# Tuning a nanobody against an Imm52 domain protein

The target is an immunity protein 52 domain-containing protein from Burkholderiales.

Target sequence: MVAAFHPAVIEASPDGYFEKQVFDDKPGVGWMLYLPKIITQQQVPEAHALIPVPEAGKRQTGTIIVSVTDAPFSVDNPEHVAIANRIEIRLVDQDLLPAYVDI

Starting nanobody, numbered sequentially: QVQLVESGGGLVQPRGSLRLSCAASGFTSHIYLMSWYRQAPGKEREMVSTIPKYGGRPNYSDSVKGRFTISRDNAKNTVYLHMNSLKPEDTAVYYCNAFNLEGDPWGQGTQVTVSS

Here is the predicted structure of the unmutated complex.
């Protein structure tokens, strides 16, 4: 598992996911992606979980997007990769995923 | 609405080769994935390969790695599955699937039979 973060964005994905993400110039979802935004399930219906940050009961400032919850994320599982890719496409379509150069 | 039409299936001998095509038509969106799945009689449908329409790299299931290659022609809105070193285990109906933000359309399927 490799975690990468920028001041406002944190990626947590296995080695090799970078080569399978949809947008080479933007953070990938992989297993988990933190964005400093409020993300709703309607915005990313493919995500298995969305974790508010800070925890529920406080004013949310960010979201951890979790692609799959029923098994550890595997870059060799095409269904896992497809779920992560679909979330990336949803985020870009809604202008919610910043390019690395803009973070 | 997006419609998908698969073609190229047929009867082939073991160790043979076949190329499947999936042509997309109708209303297409800006960003989506295209995938091949297969279903043998009495088995669950399984993913074979996926390719992003724009950017990214293709992905394959373990059962087909090194033998199958997915490719795309965006000008024709068509995805191909190049199948080599075919085995009787590859016998199935092969389905094309697309992700177009509004839904997940499927094609009708094309039968591949590897006889021996």
């Amino acid at each position: 598992m490799v975690a990468a973060f920028h001041p406002a964005v944190i990626e947590a994905s296995p080695d090799g996911y970078f080569e399978k993400q949809v947008f080479d110039d933007k953070p990938g979802v992989g297993w988990m992606l933190y964005l400093p935004k409020i993300i709703t399930q309607q915005q990313v219906p493919e995500a298995h979980a969305l974790i508010p940050v800070p925890e529920a009961g406080k004013r949310q400032t960010g979201t951890i997007i979790v692609s799959v919850t029923d098994a550890p994320f595997s870059v060799d599982n095409p269904e896992h990769v497809a779920i992560a890719n679909r979330i990336e496409i949803r985020l870009v379509d809604q202008d919610l995923l910043p390019a690395y150069v803009d973070i | 609405q997006v419609q998908l039409v698969e073609s190229g299936g047929g009867l082939v001998q073991p160790r043979g080769s076949l190329r499947l095509s999936c042509a997309a038509s109708g209303f297409t969106s800006h960003i989506y994935l295209m995938s091949w799945y297969r279903q043998a009689p009495g088995k669950e449908r399984e993913m074979v390969s996926t390719i992003p329409k724009y950017g990214g790299r293709p992905n394959y299931s373990d059962s087909v790695k090194g033998r199958f290659t997915i490719s795309r022609d965006n000008a024709k809105n068509t995805v191909y599955l190049h199948m080599n070193s075919l085995k009787p285990e590859d016998t199935a109906v092969y389905y094309c699937n697309a992700f177009n933000l509004e839904g997940d359309p499927w094609g009708q399927g094309t039968q591949v039979t590897v006889s021996s």

Every structure and binding outcome here is predicted rather than measured.

## 1. Leu33Tyr

Problem: The nanobody's Leu33, in CDR1, rests against target Ile89. What does Leu33Tyr do?

Solution: Predicted affinity decreases, and no reliable pose emerges. The aromatic ring may fit poorly against the target's helix. The starting design remains the current lead.

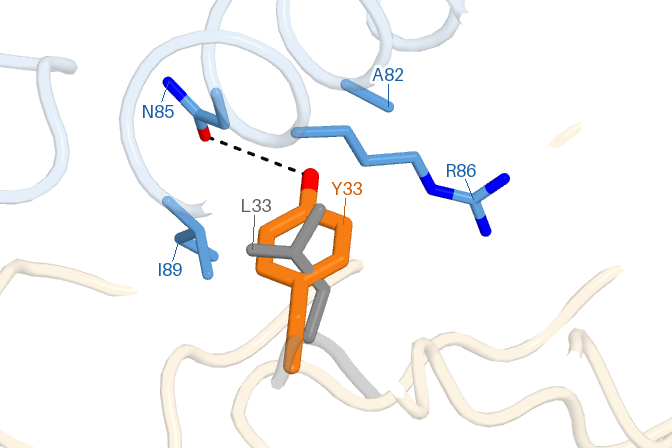
Leu33Tyr near target Arg86 and Ile89, with the old side chain gray, the new one orange and target residues blue. Each close-up shows one of several predicted models, with close polar atoms joined by dashes; a bond that most other predictions lack is treated as absent in the text.

## 2. Leu101Phe+Asp104Val

Problem: In CDR3, Leu101 contacts target Ile89 and Asp93 and hydrogen-bonds to Arg90 through its backbone, while Asp104 salt-bridges target Arg86. How does Leu101Phe+Asp104Val fare?

Solution: Computed binding goes down sharply, leaving the pose uncertain. Valine cannot form a salt bridge, but either mutation could be responsible.

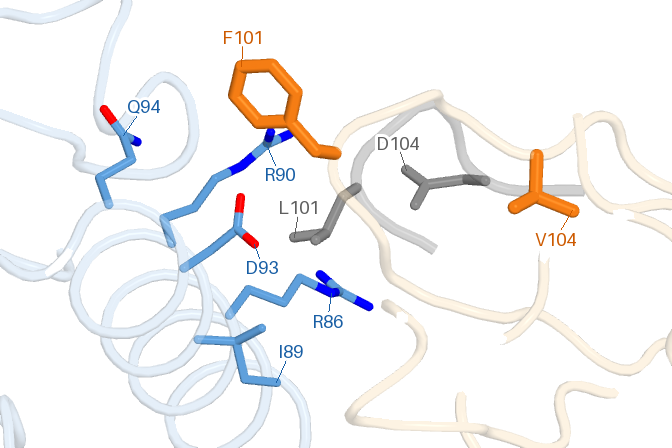
Leu101Phe+Asp104Val beside target Arg86, Ile89, Arg90 and Asp93.

## 3. Tyr54Phe

Problem: Tyr54, in CDR2, only grazes target Val22. Does Tyr54Phe matter?

Solution: Predicted affinity is essentially unchanged, so the lead stays. Phe54 brushes target Phe23, and the missing hydroxyl apparently contributed little.

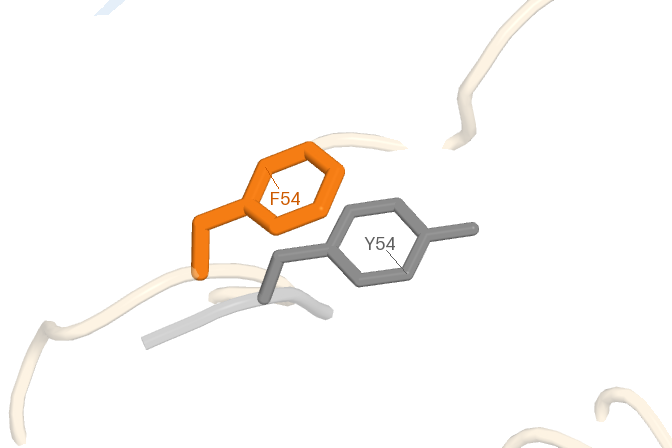
Tyr54Phe, superimposed, with no target residue close enough to draw.

## 4. Asp104Glu

Problem: Asp104 pairs with target Arg86. What happens with Asp104Glu, which keeps the charge?

Solution: Computed binding goes down, with no dependable pose. Glutamate is one carbon longer, so geometry may matter here as well as charge.

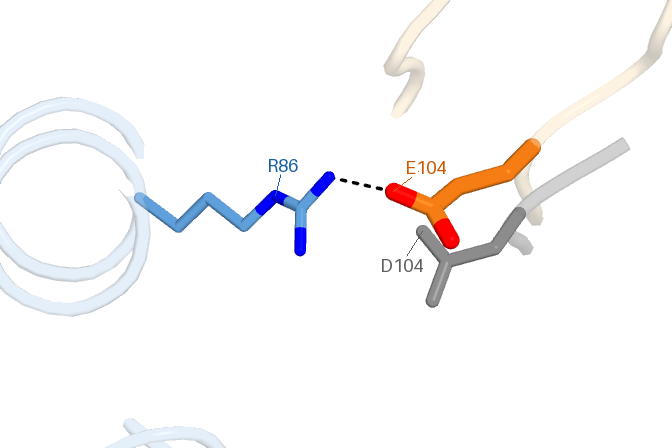
Asp104Glu beside target Arg86.

## 5. Leu33Gly

Problem: Leu33Gly removes the side chain that meets target Ile89. What follows?

Solution: Predicted affinity decreases, and the model cannot place the nanobody with confidence. Glycine probably leaves a gap where leucine supplied hydrophobic contact.

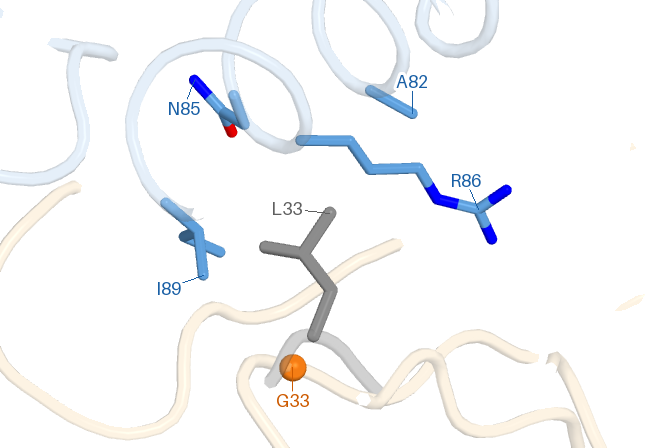
Leu33Gly, superimposed, near target Ala82, Asn85, Arg86 and Ile89.

## 6. Tyr32Phe+Gly55Glu

Problem: Tyr32 in CDR1 lightly touches target Ile89, and Gly55 in CDR2 skims target Val22. What does Tyr32Phe+Gly55Glu do?

Solution: There is a large decrease in predicted affinity and no trustworthy pose. Such faint contacts don't explain it. Replacing glycine might strain the loop, but neither mutation is tested alone.

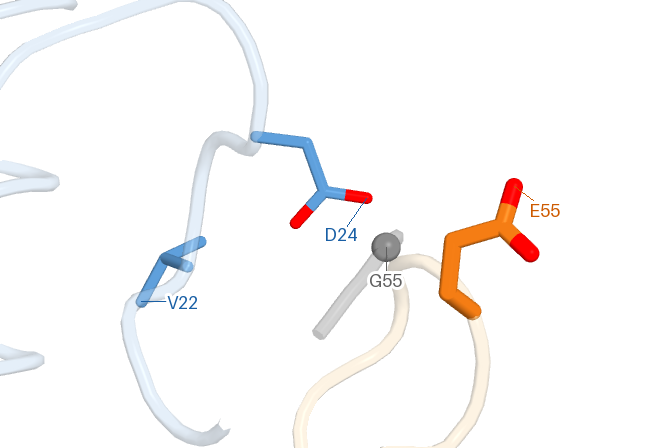
Gly55Glu near target Val22 and Asp24.

## 7. Tyr32Arg+Gly56Trp

Problem: Tyr32 sits at the edge of target Ile89, and Gly56 shares a backbone hydrogen bond with target Val22. How does Tyr32Arg+Gly56Trp compare?

Solution: Computed binding holds about level, and the lead stays. Arg32 contacts target Ile89 and salt-bridges Asp93, while Trp56 trades the backbone bond for packing against target Asp24. Nearby, Tyr54 meets target Phe23, and Arg57 hydrogen-bonds to the backbone of target Phe18 and Glu19. Gains and losses may cancel.

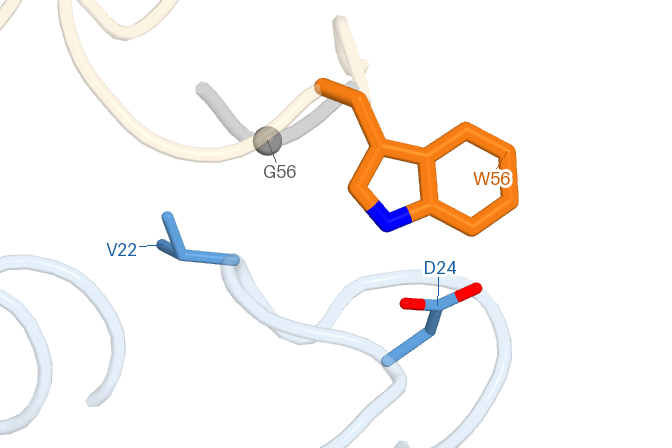
Gly56Trp, superimposed, near target Val22 and Asp24.

## 8. Leu33Trp

Problem: Leu33Trp puts the largest side chain where leucine meets target Ile89. What is the effect?

Solution: Predicted affinity decreases steeply, and no convincing pose is found. As with tyrosine, bulk is a plausible cause.

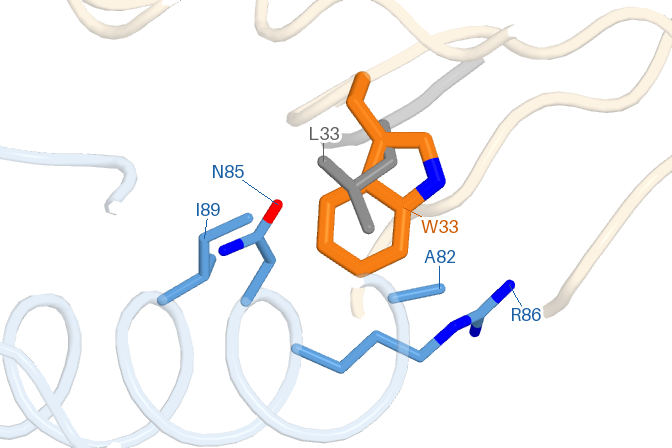
Leu33Trp near target Ala82, Asn85, Arg86 and Ile89.

## 9. Arg57Lys+Phe99Trp

Problem: Arg57 in CDR2 lies against target Glu19 and salt-bridges it. Phe99 in CDR3 sits on target Arg86, Ile89 and Arg90. What does Arg57Lys+Phe99Trp bring?

Solution: Predicted affinity increases, making this mutant the current lead. Lys57 still touches Glu19, without the salt bridge, and Trp99 keeps phenylalanine's partners. The nanobody's Asn97 loses its hydrogen bond to target Arg86. A broader ring may cover the isoleucine and arginines better, though the credit belongs to the pair.

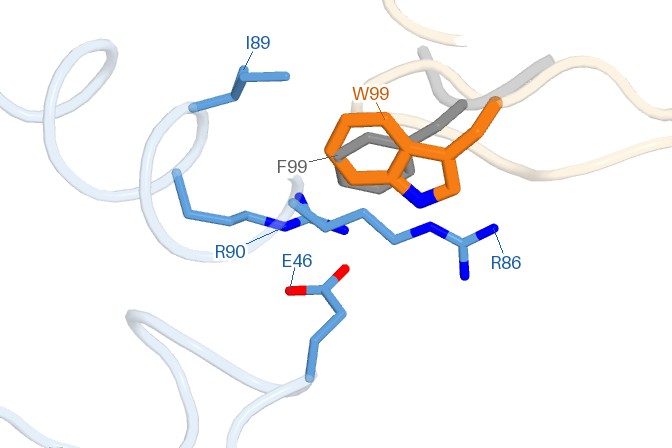
Phe99Trp among target Glu46, Arg86, Ile89 and Arg90.

## 10. Asn59Ser

Problem: In the current lead, CDR2's Asn59 leans on target Lys20. How does Asn59Ser fare?

Solution: Computed binding goes up substantially, and this mutant takes over as lead. Ser59 hydrogen-bonds to target Lys20 and nestles against Pro78 and Val81. Its neighbors engage too: Thr50 reaches target Pro78, the Pro58 backbone bonds to Lys20, and Lys57 salt-bridges Glu19. The smaller side chain probably lets this stretch settle closer.

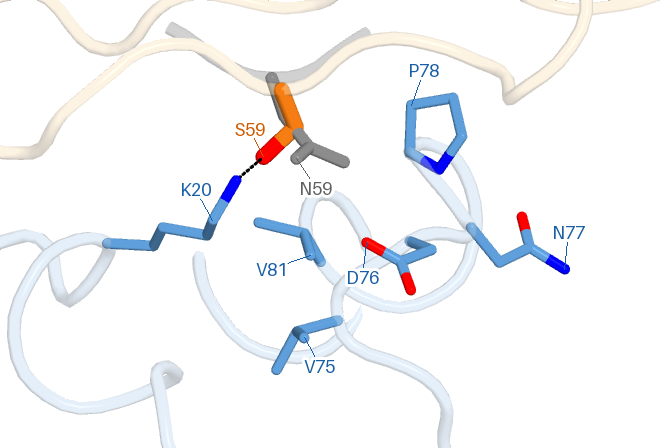
Asn59Ser near target Lys20, Pro78 and Val81.

## 11. Leu33Tyr

Problem: Leu33 now contacts target Asn85, Arg86 and Ile89. What does Leu33Tyr do in this setting?

Solution: Predicted affinity decreases sharply. Tyr33 touches Arg86 and Ile89 but not Asn85. Elsewhere, Met47 leaves target Ala82, Thr50 leaves Pro78, and Ser59 loses its bond to Lys20. The ring may wedge the two surfaces apart.

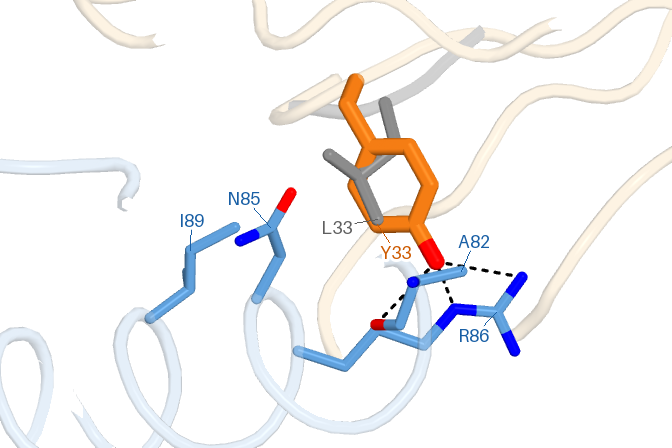
Leu33Tyr beside target Asn85, Arg86 and Ile89.

## 12. Ser59Lys

Problem: Ser59 bonds to target Lys20 and tucks against Pro78 and Val81. What about Ser59Lys?

Solution: Computed binding goes down a long way, with no reliable pose. A long, positive side chain would likely crowd this spot and repel Lys20.

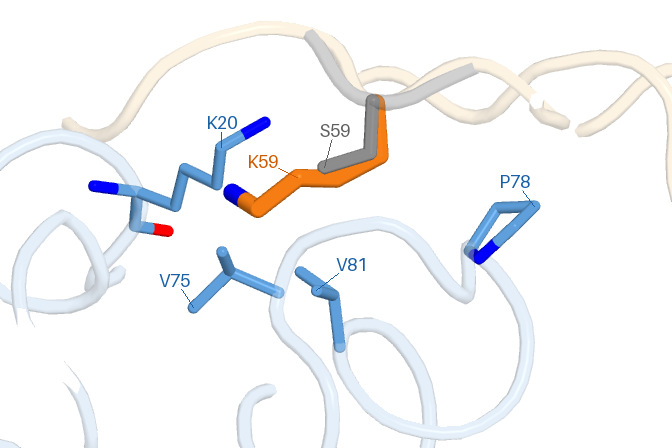
Ser59Lys, superimposed, near target Lys20, Pro78 and Val81.

## 13. Pro58Tyr+Leu101Asp

Problem: Pro58's backbone bonds to target Lys20. Leu101 contacts target Arg90 and Asp93, with a backbone bond to Arg90. How does Pro58Tyr+Leu101Asp perform?

Solution: The decrease in predicted affinity is large. Asp101 salt-bridges Arg90, but the leucine's contacts are gone and Tyr58 finds no consistent partner. Leu33 also loses target Asn85, Thr50 loses Pro78, and Lys57 loses a backbone bond to Glu19. The new charge pair seemingly cannot compensate, though the two mutations' effects can't be separated.

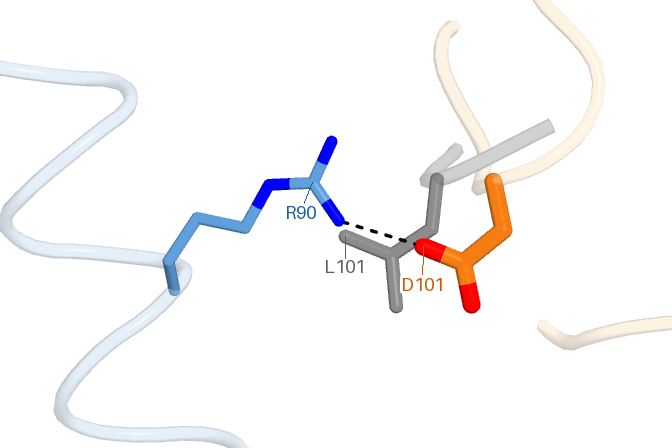
Leu101Asp, superimposed, beside target Arg90.

## 14. Pro52Leu

Problem: Pro52, in CDR2, just reaches target Asn85. What does Pro52Leu change?

Solution: Computed binding goes up, giving a new lead. Leu52 presses against target Val22 and Asn85, and Trp99 picks up target Glu46, although Leu33 slips off Ile89. Leucine's longer reach plausibly fills space between the target's loop and helix.

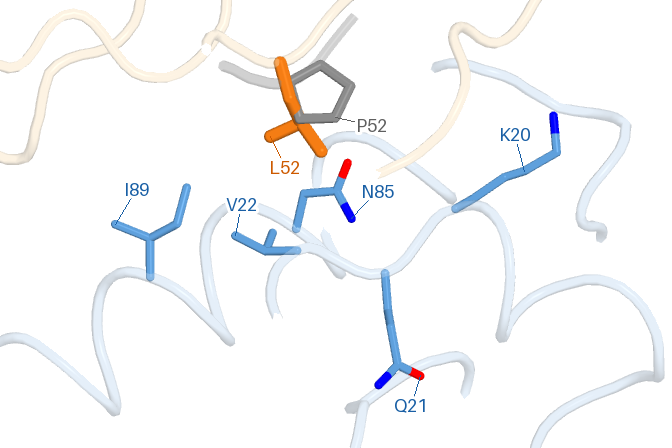
Pro52Leu near target Val22, Asn85 and Ile89.

## 15. Leu33Glu

Problem: Leu33 now lies on target Ala82 and Arg86. What happens with Leu33Glu?

Solution: Predicted affinity decreases. Glu33 salt-bridges Arg86, but Ser59 loses target Val81, Trp99 loses Glu46, and Leu101 loses Ile89. Shielding a charge from water may cost more than the bridge returns.

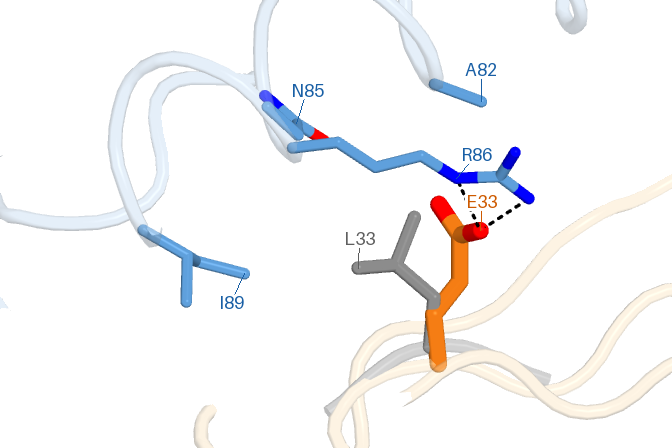
Leu33Glu beside target Ala82 and Arg86.

## 16. Asn100Thr

Problem: CDR3's Asn100 makes no lasting contact with the target. Does Asn100Thr make a difference?

Solution: Computed binding barely moves, and the lead stays. Thr100 grazes target Arg90. Trp99 gains Arg90 but loses Glu46, while Leu33 and Leu101 lose target Arg86 and Ile89, respectively. This position appears peripheral.

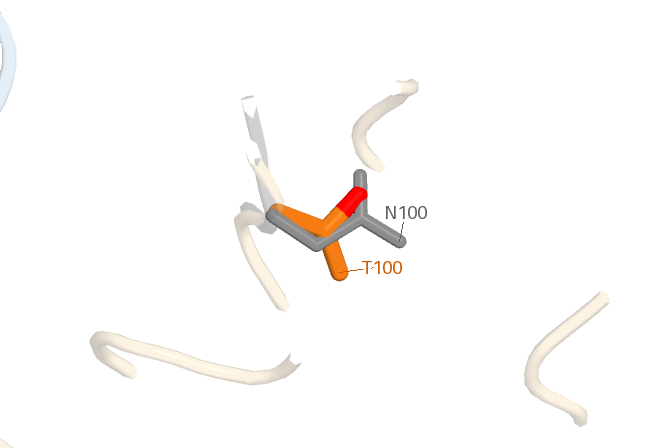
Asn100Thr, with no target residue close enough to draw.

## The final design

The best design carries Pro52Leu+Arg57Lys+Asn59Ser+Phe99Trp. Its predicted affinity is far above the starting nanobody's, and its interface is modelled with confidence.

Final sequence: QVQLVESGGGLVQPRGSLRLSCAASGFTSHIYLMSWYRQAPGKEREMVSTILKYGGKPSYSDSVKGRFTISRDNAKNTVYLHMNSLKPEDTAVYYCNAWNLEGDPWGQGTQVTVSS

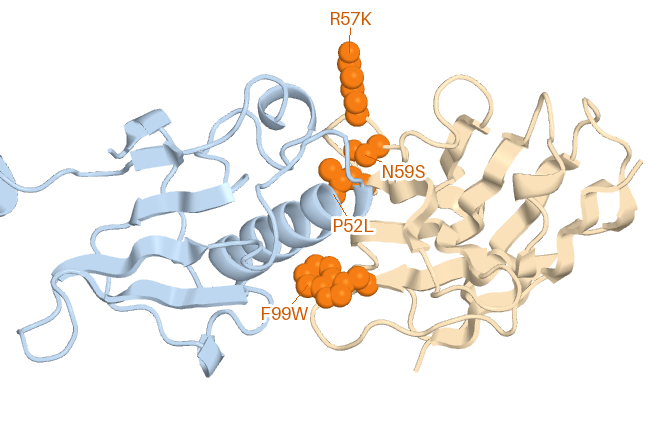
The final complex, target pale blue and nanobody pale orange, with mutated side chains as orange spheres.

## What this target wants

The predictions favor close packing along the target's helical stretch from Pro78 to Asp93. Nanobody Met47 and Thr50 cover Pro78, Leu33 meets Ala82 and Arg86, and Trp99 and Leu101 cover Ile89 and the neighboring arginines. Position 33 does best with a medium-sized aliphatic side chain, 99 suits a large aromatic, and leucine at 52 spans target Val22 and Asn85.

Around target Glu19 and Lys20, the models favor a small hydrogen-bonding residue at 59, alongside a positive charge at 57 and backbone bonds from CDR2. Framework Lys65 pairs with target Asp76. Aspartate is the safer choice at 104, although it is not among the final contacts.

Avoid aromatics, glycine or glutamate at 33 and lysine at 59, and treat changes at 55, 58 and 101 cautiously, since those fared poorly in pairs. On this surface, a new salt bridge is not predicted to make up for lost packing.